Designing a minibinder against SoxR

The target, SoxR protein from Pseudomonadota: MMMKINELSKKSGINLETIRYYEKTGLLPEPKRAANGYRVYDQQSLSQLNFIKSCRWLGFSIDEIKQLNELKNTPKHHCVADEMILSHLKQVEEKIARLLEIQTFLQNLVNHEEHSVEECRAISGLSQER

The starting minibinder: MSFSEMERAARAFIKSKAFKSEKARLRMASIIARYIAENAEDLSEDERIQLMALYYRILEYEDDEDENQ

The two are predicted to dock like this:
Amino acid sequence: MMMKINELSKKSGINLETIRYYEKTGLLPEPKRAANGYRVYDQQSLSQLNFIKSCRWLGFSIDEIKQLNELKNTPKHHCVADEMILSHLKQVEEKIARLLEIQTFLQNLVNHEEHSVEECRAISGLSQER
Amino acid sequence: MSFSEMERAARAFIKSKAFKSEKARLRMASIIARYIAENAEDLSEDERIQLMALYYRILEYEDDEDENQ
Repeated sequence: MMMKINELSKKSGINLETIRYYEKTGLLPEPKRAANGYRVYDQQSLSQLNFIKSCRWLGFSIDEIKQLNELKNTPKHHCVADEMILSHLKQVEEKIARLLEIQTFLQNLVNHEEHSVEECRAISGLSQER
Repeated sequence: MSFSEMERAARAFIKSKAFKSEKARLRMASIIARYIAENAEDLSEDERIQLMALYYRILEYEDDEDENQ
């Protein structure tokens, strides 16, 4: 499915000028042009933008995302690529661990609220063993 | 001047009549570029990306709207 930059911006949640900046810096491939000269994008463009957005959310720099793009498409040598991949994997693992901590914290808040209500309603069989 | 003030000024310029003037675009692009350079240590990477994106949108003016013929 082909789309114009305004639709791509709406679907990705990324500002139009940022999409053009990503094209200029090489993070997003140069788009095809329709007969009238407008940029046209496909589902691969949207998929790439979502990848960039996820990487930025995780704190990867533009340069790091460029390196990941090169590896995703056609990794050329193992020794340099392996070290960069392991470094990024460690960063991803640390962020996952922090998200799990936040998830646990939020779950405890929900359970605490439910536990307090049920204690007031005298639900005595919910005692934890061990 | 804060990042939010610079961003709002750049976006307001893009919506204004002055955006159609090449001379005005060069002046605004210059202001944004100097702001980025003078505030490099205080800008987050997301803030820098957004200002750079606005800078290039202004400097490399194109009519990308859907209302074209």

The binder's third helix lies across target Glu17, Thr18 and Tyr21. One end reaches target Arg56, Ser61 and Ile62, and the other reaches target Lys24. Binder Arg11, on the first helix, pairs with target Glu17, while an acidic tail, comprising a loop and the fourth helix, meets target Arg20, Tyr38 and Arg39.

All structures and outcomes here are computed predictions, untested by experiment. Each design makes replacements in the best binder so far, called the parent sequence.

Design 1. Do E45Q and E65I make a better or a worse binder? Prediction: a worse binder, so the parent sequence stays. Binder Glu45 rests against target Arg56 and Ser61 and hydrogen-bonds to the backbone of target Ile62, while binder Glu65 has no stable partner. The variant cannot be placed reliably. Losing a negative charge beside an arginine is a plausible cause, though neither replacement is tested alone.

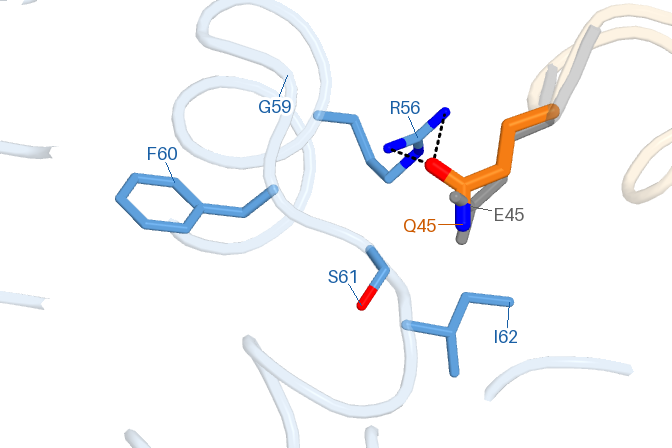
E45Q near target Arg56, Ser61 and Ile62, with the old side chain gray, the new one orange and target residues blue. These views use one predicted model apiece and draw its polar contacts as dashes; some don't hold up in repeat predictions, and the text doesn't count them.

Design 2. What's the binding verdict on R57Y, D63E and E65D? Prediction: favorable, with stronger binding expected, and this becomes the parent sequence. Binder Tyr57 gives up arginine's salt bridge to target Glu17 but still lies against that residue and target Leu16. An aromatic ring may cover this patch better. Binder positions 63 and 65 make no lasting contact before or after, but could contribute indirectly.

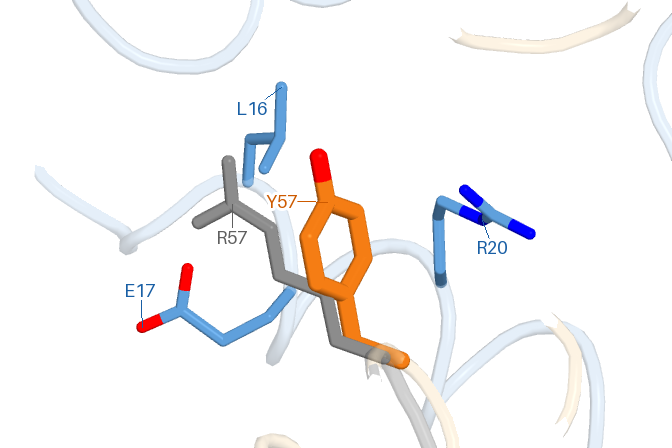
R57Y beside target Leu16, Glu17 and Arg20.

Design 3. Would M52I, Y56L and E60S count as affinity-maturing? Prediction: no, they sharply erode modelled affinity and are dropped. Binder Met52 and Tyr56 both contact target Tyr21, and binder Tyr56 and Glu60 engage target Lys24. No dependable arrangement emerges for the variant. Removing a ring and a charge together may leave this end of the helix poorly anchored.

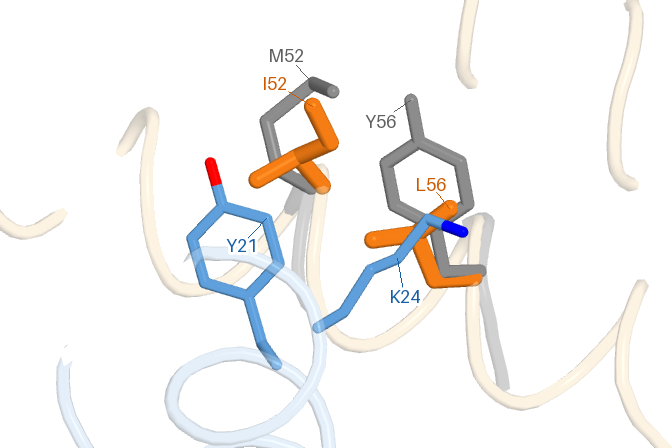
Y56L and M52I overlaid on the parent's pose, near target Tyr21 and Lys24.

Design 4. What do D46W and A53W do to binding? Prediction: they greatly impair it, and the parent sequence stays. Binder Asp46 forms a salt bridge with target Arg56, and binder Ala53 nestles among target Glu17, Thr18 and Tyr21. The variant's placement is uncertain, but tryptophan cannot supply the charge and is probably too large for alanine's space.

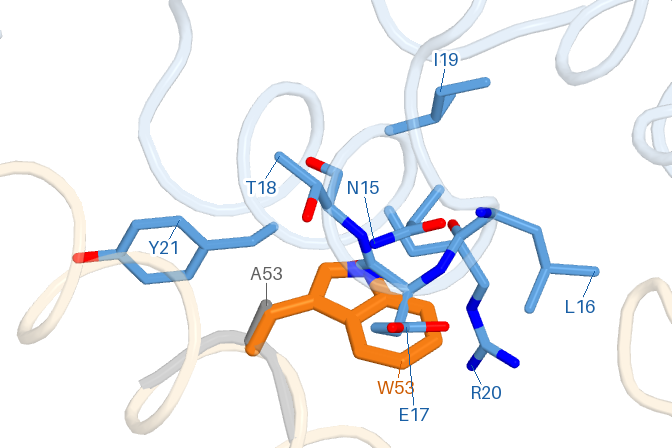
A53W overlaid on the parent's pose, near target Glu17, Thr18 and Tyr21.

Design 5. Is the R11H, M52H, Y56E variant an improvement over the parent sequence? Prediction: no, it's a large step backward. Binder His11 offers target Glu17 a hydrogen bond in place of a salt bridge. Binder His52 and Glu56 still touch target Tyr21, and Glu56 adds a salt bridge to target Lys24, but binder Glu45 leaves target Ser61. The new charge pair apparently cannot repay the combined losses.

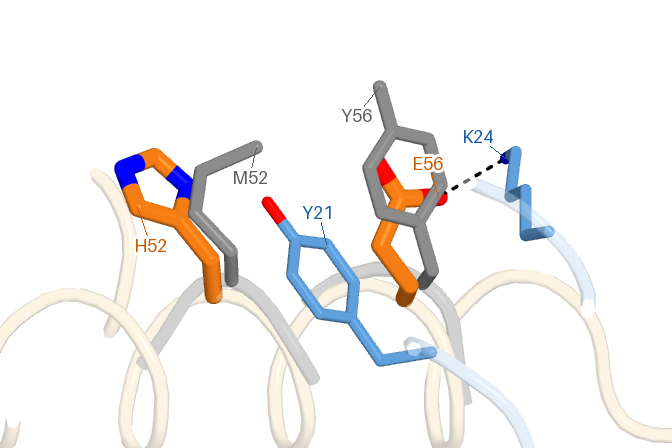
Y56E and M52H beside target Tyr21 and Lys24.

Design 6. Do E45D, D46H and E60D make the binder better or worse? Prediction: much worse, so the set is discarded. In the parent, binder Glu45 and Asp46 hold the region around target Arg56, and binder Glu60 pairs with target Lys24. The variant has no trustworthy pose. Shortening two acids and removing another may weaken both ends of the helix.

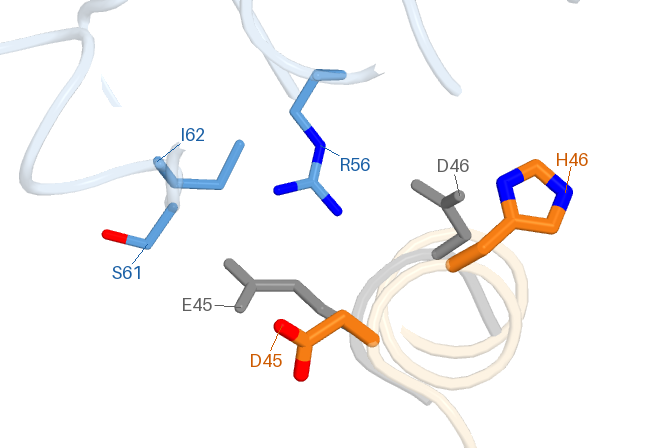
E45D and D46H near target Arg56, Ser61 and Ile62.

Design 7. What's the verdict on I49L, A53M and D65W? Prediction: unfavorable, with far weaker binding expected. Binder Leu49 keeps target Tyr21 and Ile62 but loses Arg56, and binder Met53 trades target Glu17 for Tyr22. Binder Trp65 gains contact with target Arg20 and Arg39, yet binder Glu45 and Met52 lose packing. The reshaped center may keep the helix from seating properly.

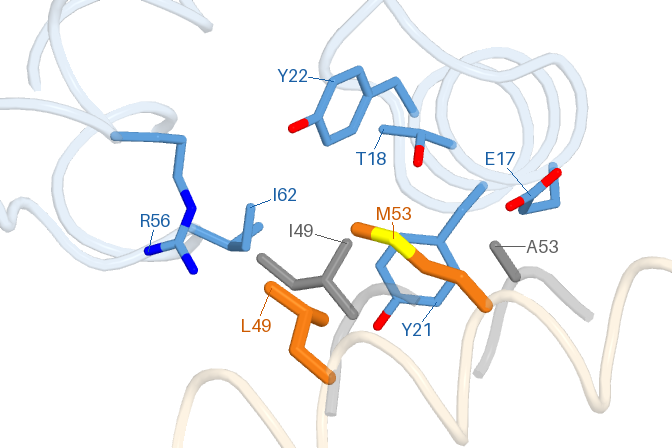
I49L and A53M among target Glu17, Thr18, Tyr21, Tyr22, Arg56 and Ile62.

Design 8. Would R11D and Q69D mature affinity? Prediction: no, computed affinity falls steeply. Binder Asp11 puts a negative charge near target Glu17, where arginine forms a salt bridge. Binder Gln69 has a backbone hydrogen bond with target Asn6, whereas Asp69 only grazes target Lys4 and Asn6. Repulsion is a likely contributor, though the two effects cannot be separated.

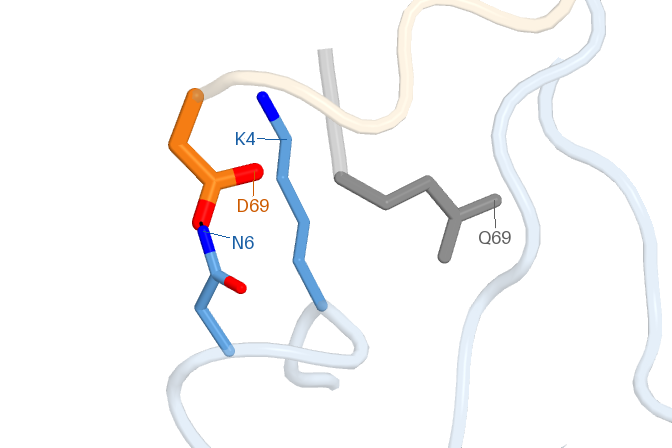
Q69D near target Lys4 and Asn6, with the parent overlaid on the new pose.

Design 9. How do Q50H, M52I and Y56D affect binding? Prediction: they severely impair it. Binder Gln50 has no regular partner, but binder Met52 and Tyr56 both lean on target Tyr21. The new contacts cannot be read with confidence. A branched isoleucine and a short aspartate may cover that ring poorly, and aspartate also tends to destabilize helices.

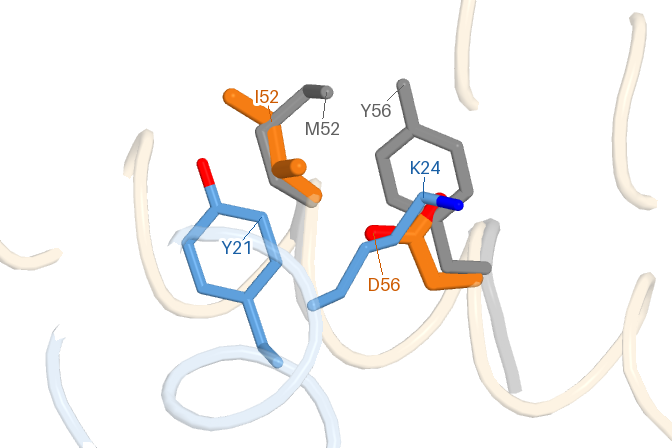
Y56D and M52I overlaid on the parent's pose, beside target Tyr21 and Lys24.

Design 10. Does the R11N, E45R, D66Q variant improve on the parent sequence? Prediction: no, it falls far behind. It removes binder Arg11, the partner of target Glu17, and reverses the charge of binder Glu45 beside target Arg56. Binder Asp66 only brushes target Arg39. With no reliable pose for the variant, charge mismatch is a reasonable guess.

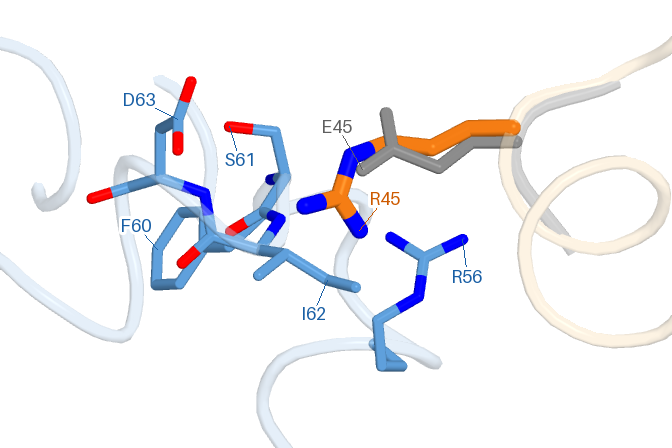
E45R overlaid on the parent's pose, near target Arg56, Ser61 and Ile62.

Design 11. Do S2T, M52K and E60D give a better or a worse binder? Prediction: a better binder, which becomes the parent sequence. Binder Lys52 keeps methionine's contact with target Tyr21, presumably through its long carbon chain, and binder Asp60 keeps the salt bridge to target Lys24. Binder position 2 remains uninvolved. Elsewhere, binder Glu62 gains salt bridges to target Arg33 and Arg39, which may explain the benefit.

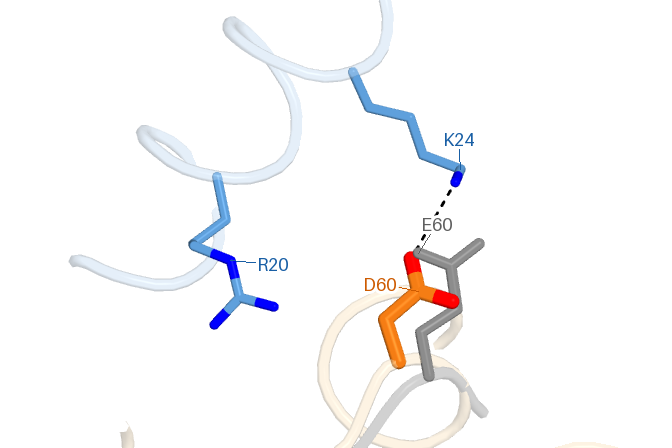
E60D beside target Arg20 and Lys24.

Design 12. What's the binding verdict on D42N, R48K and E62P? Prediction: unfavorable, with weaker binding expected, so the parent sequence stays. Binder positions 42 and 48 have no persistent target contact in either form. Binder Pro62 forfeits the salt bridges to target Arg33 and Arg39, and binder Glu45 loses its hold on target Ser61 and Ile62. Either loss could matter.

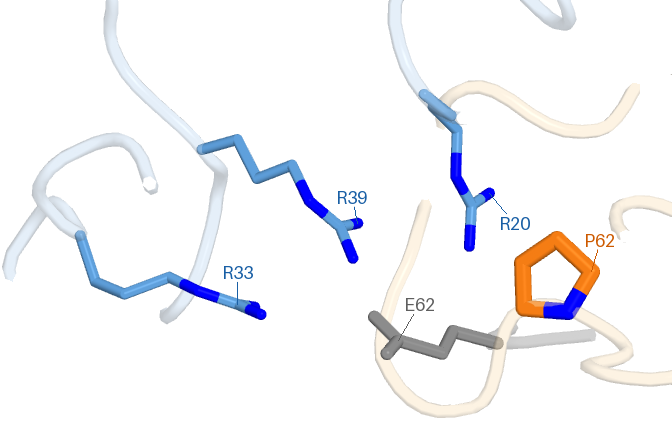
E62P near target Arg20, Arg33 and Arg39.

Design 13. Would E62P with D64P be affinity-maturing? Prediction: yes, modelled affinity rises, and this becomes the parent sequence. Binder Pro62 again gives up its salt bridges, but binder Glu63 now takes over target Arg33 and Arg39 and touches Arg20. Binder Pro64 exchanges a salt bridge with target Arg33 for packing against Gly37 and Tyr38, while binder Asp65 releases target Arg20. Proline restricts the backbone, so the pair may hold the tail in a useful shape.

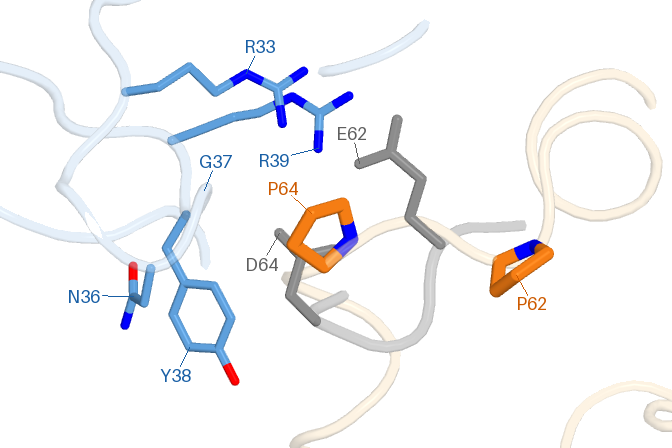
D64P and E62P near target Arg33, Gly37, Tyr38 and Arg39.

Design 14. What do F19Y and E63D do to binding? Prediction: they leave it about unchanged and are not kept. Binder position 19 stays out of the interface. Binder Asp63 pairs with target Arg20 and Arg39 instead of Arg33 and Arg39. Binder Glu67 gains a hydrogen bond to target Asn6 as binder Asn68 loses target Tyr38, so the exchanges seem to cancel.

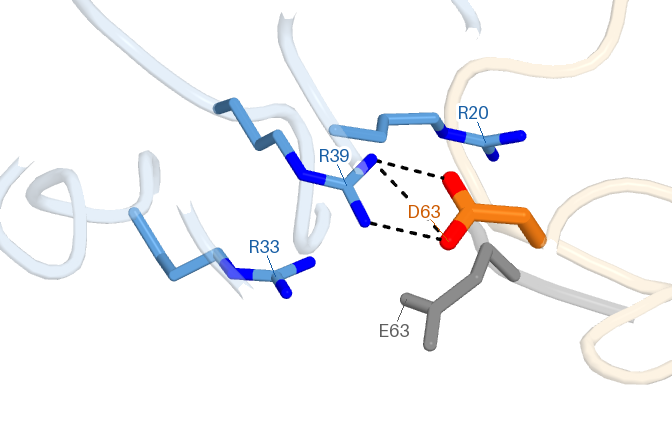
E63D among target Arg20, Arg33 and Arg39.

Design 15. Is the E45Y, I49R, E63M variant an improvement? Prediction: no, it's a major step backward. Binder Glu45 and Glu63 both face target arginines, and binder Ile49 fits among target Tyr21, Arg56 and Ile62. The variant's position is unresolved, but removing two acids and putting a positive charge into a largely hydrophobic contact probably suits this surface badly.

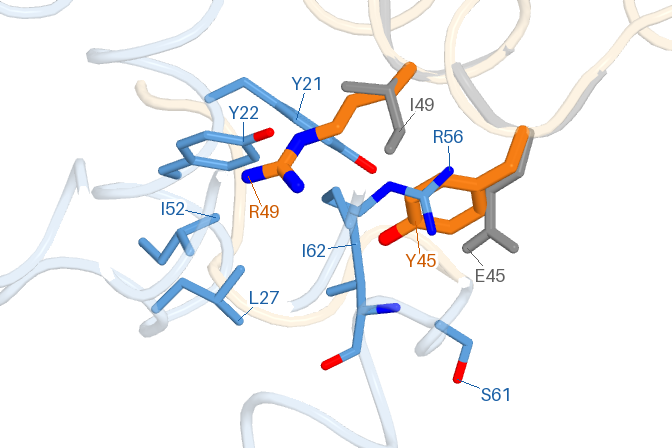
E45Y and I49R overlaid on the parent's pose, near target Tyr21, Arg56 and Ile62.

Design 16. Do Y56E and E67L make a better or a worse binder? Prediction: a far worse one. Binder Tyr56 lies against target Tyr21 and Lys24, whereas binder Glu67 hardly reaches target Tyr38. No convincing complex emerges. Loss of the ring is the likelier cause, consistent with designs 3, 5 and 9, although none isolates it.

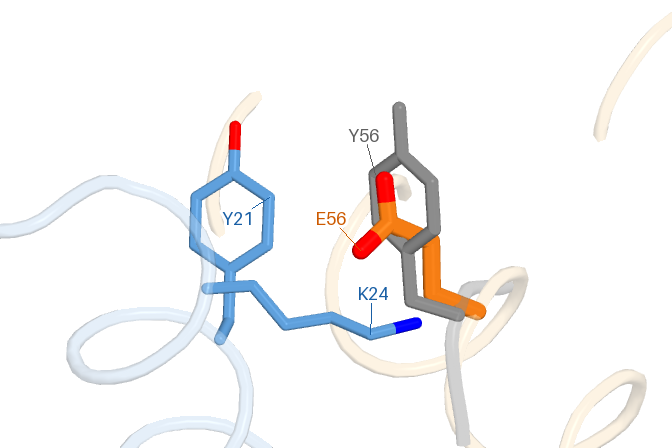
Y56E beside target Tyr21 and Lys24.

Design 17. What's the verdict on R11Y, D65N and N68V? Prediction: unfavorable, with much weaker binding expected. Binder Tyr11 hydrogen-bonds to target Asn15 and Glu17 but lacks arginine's salt bridge. Binder Asn65 only skims the surface where Asp65 grips target Tyr38 and Arg39. Binder Val68 loses asparagine's hydrogen bond and packing with target Tyr38, and binder Pro64 also disengages, suggesting a loosened tail.

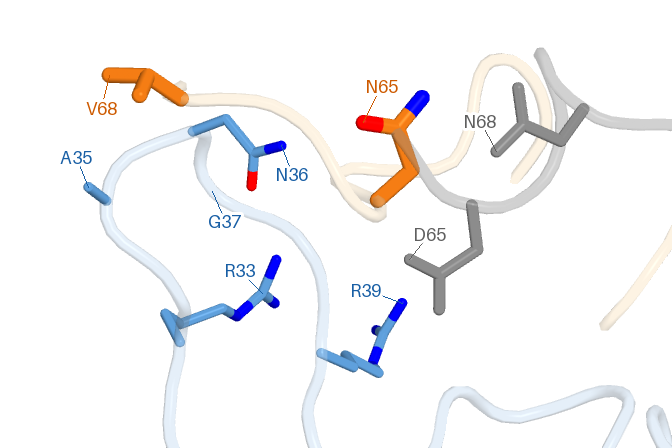
D65N and N68V near target Arg33, Gly37 and Arg39, with the parent overlaid on the new pose.

Design 13 is the best overall and is predicted to be far better than the start, with a confidently modelled interface. It carries S2T, M52K, R57Y, E60D, E62P, D63E, D64P and E65D.

Its sequence: MTFSEMERAARAFIKSKAFKSEKARLRMASIIARYIAENAEDLSEDERIQLKALYYYILDYPEPDDENQ

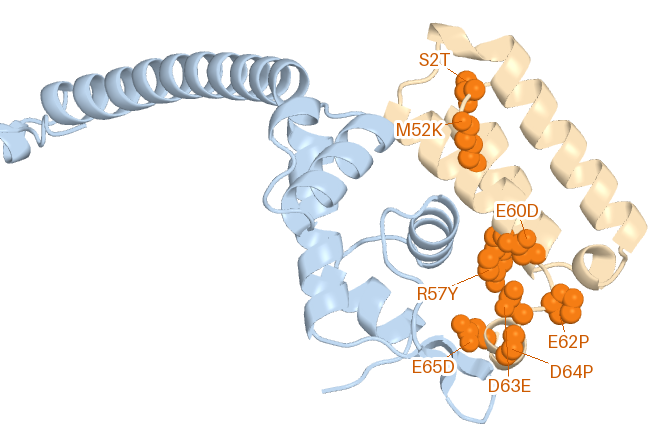
The final complex, with the target pale blue, the binder pale orange and side chains that differ from the start as orange spheres.

What does SoxR want from a binder? Because replacements come in groups, single-position preferences are inferences. The predictions favor a close-fitting third helix around target Tyr21, with hydrophobic Ile49, a long flexible side chain at 52, small Ala53 and aromatic Tyr56 on the binder. Binder Leu54 and Tyr57 extend this surface over target Glu17.

Around that center, the predictions favor complementary charges: binder Arg11 for target Glu17, binder Glu45 and Asp46 near target Arg56, and either acid at binder position 60 for target Lys24. In the binder's tail, they favor Pro62 with Pro64, acids at 63, 65 and 66 facing target Arg20, Arg33 and Arg39, and Asn68 against target Tyr38. They disfavor binders that add bulk at 53, lose the ring at 56, put a charge at 49, or remove or reverse the charges at 11 and 45.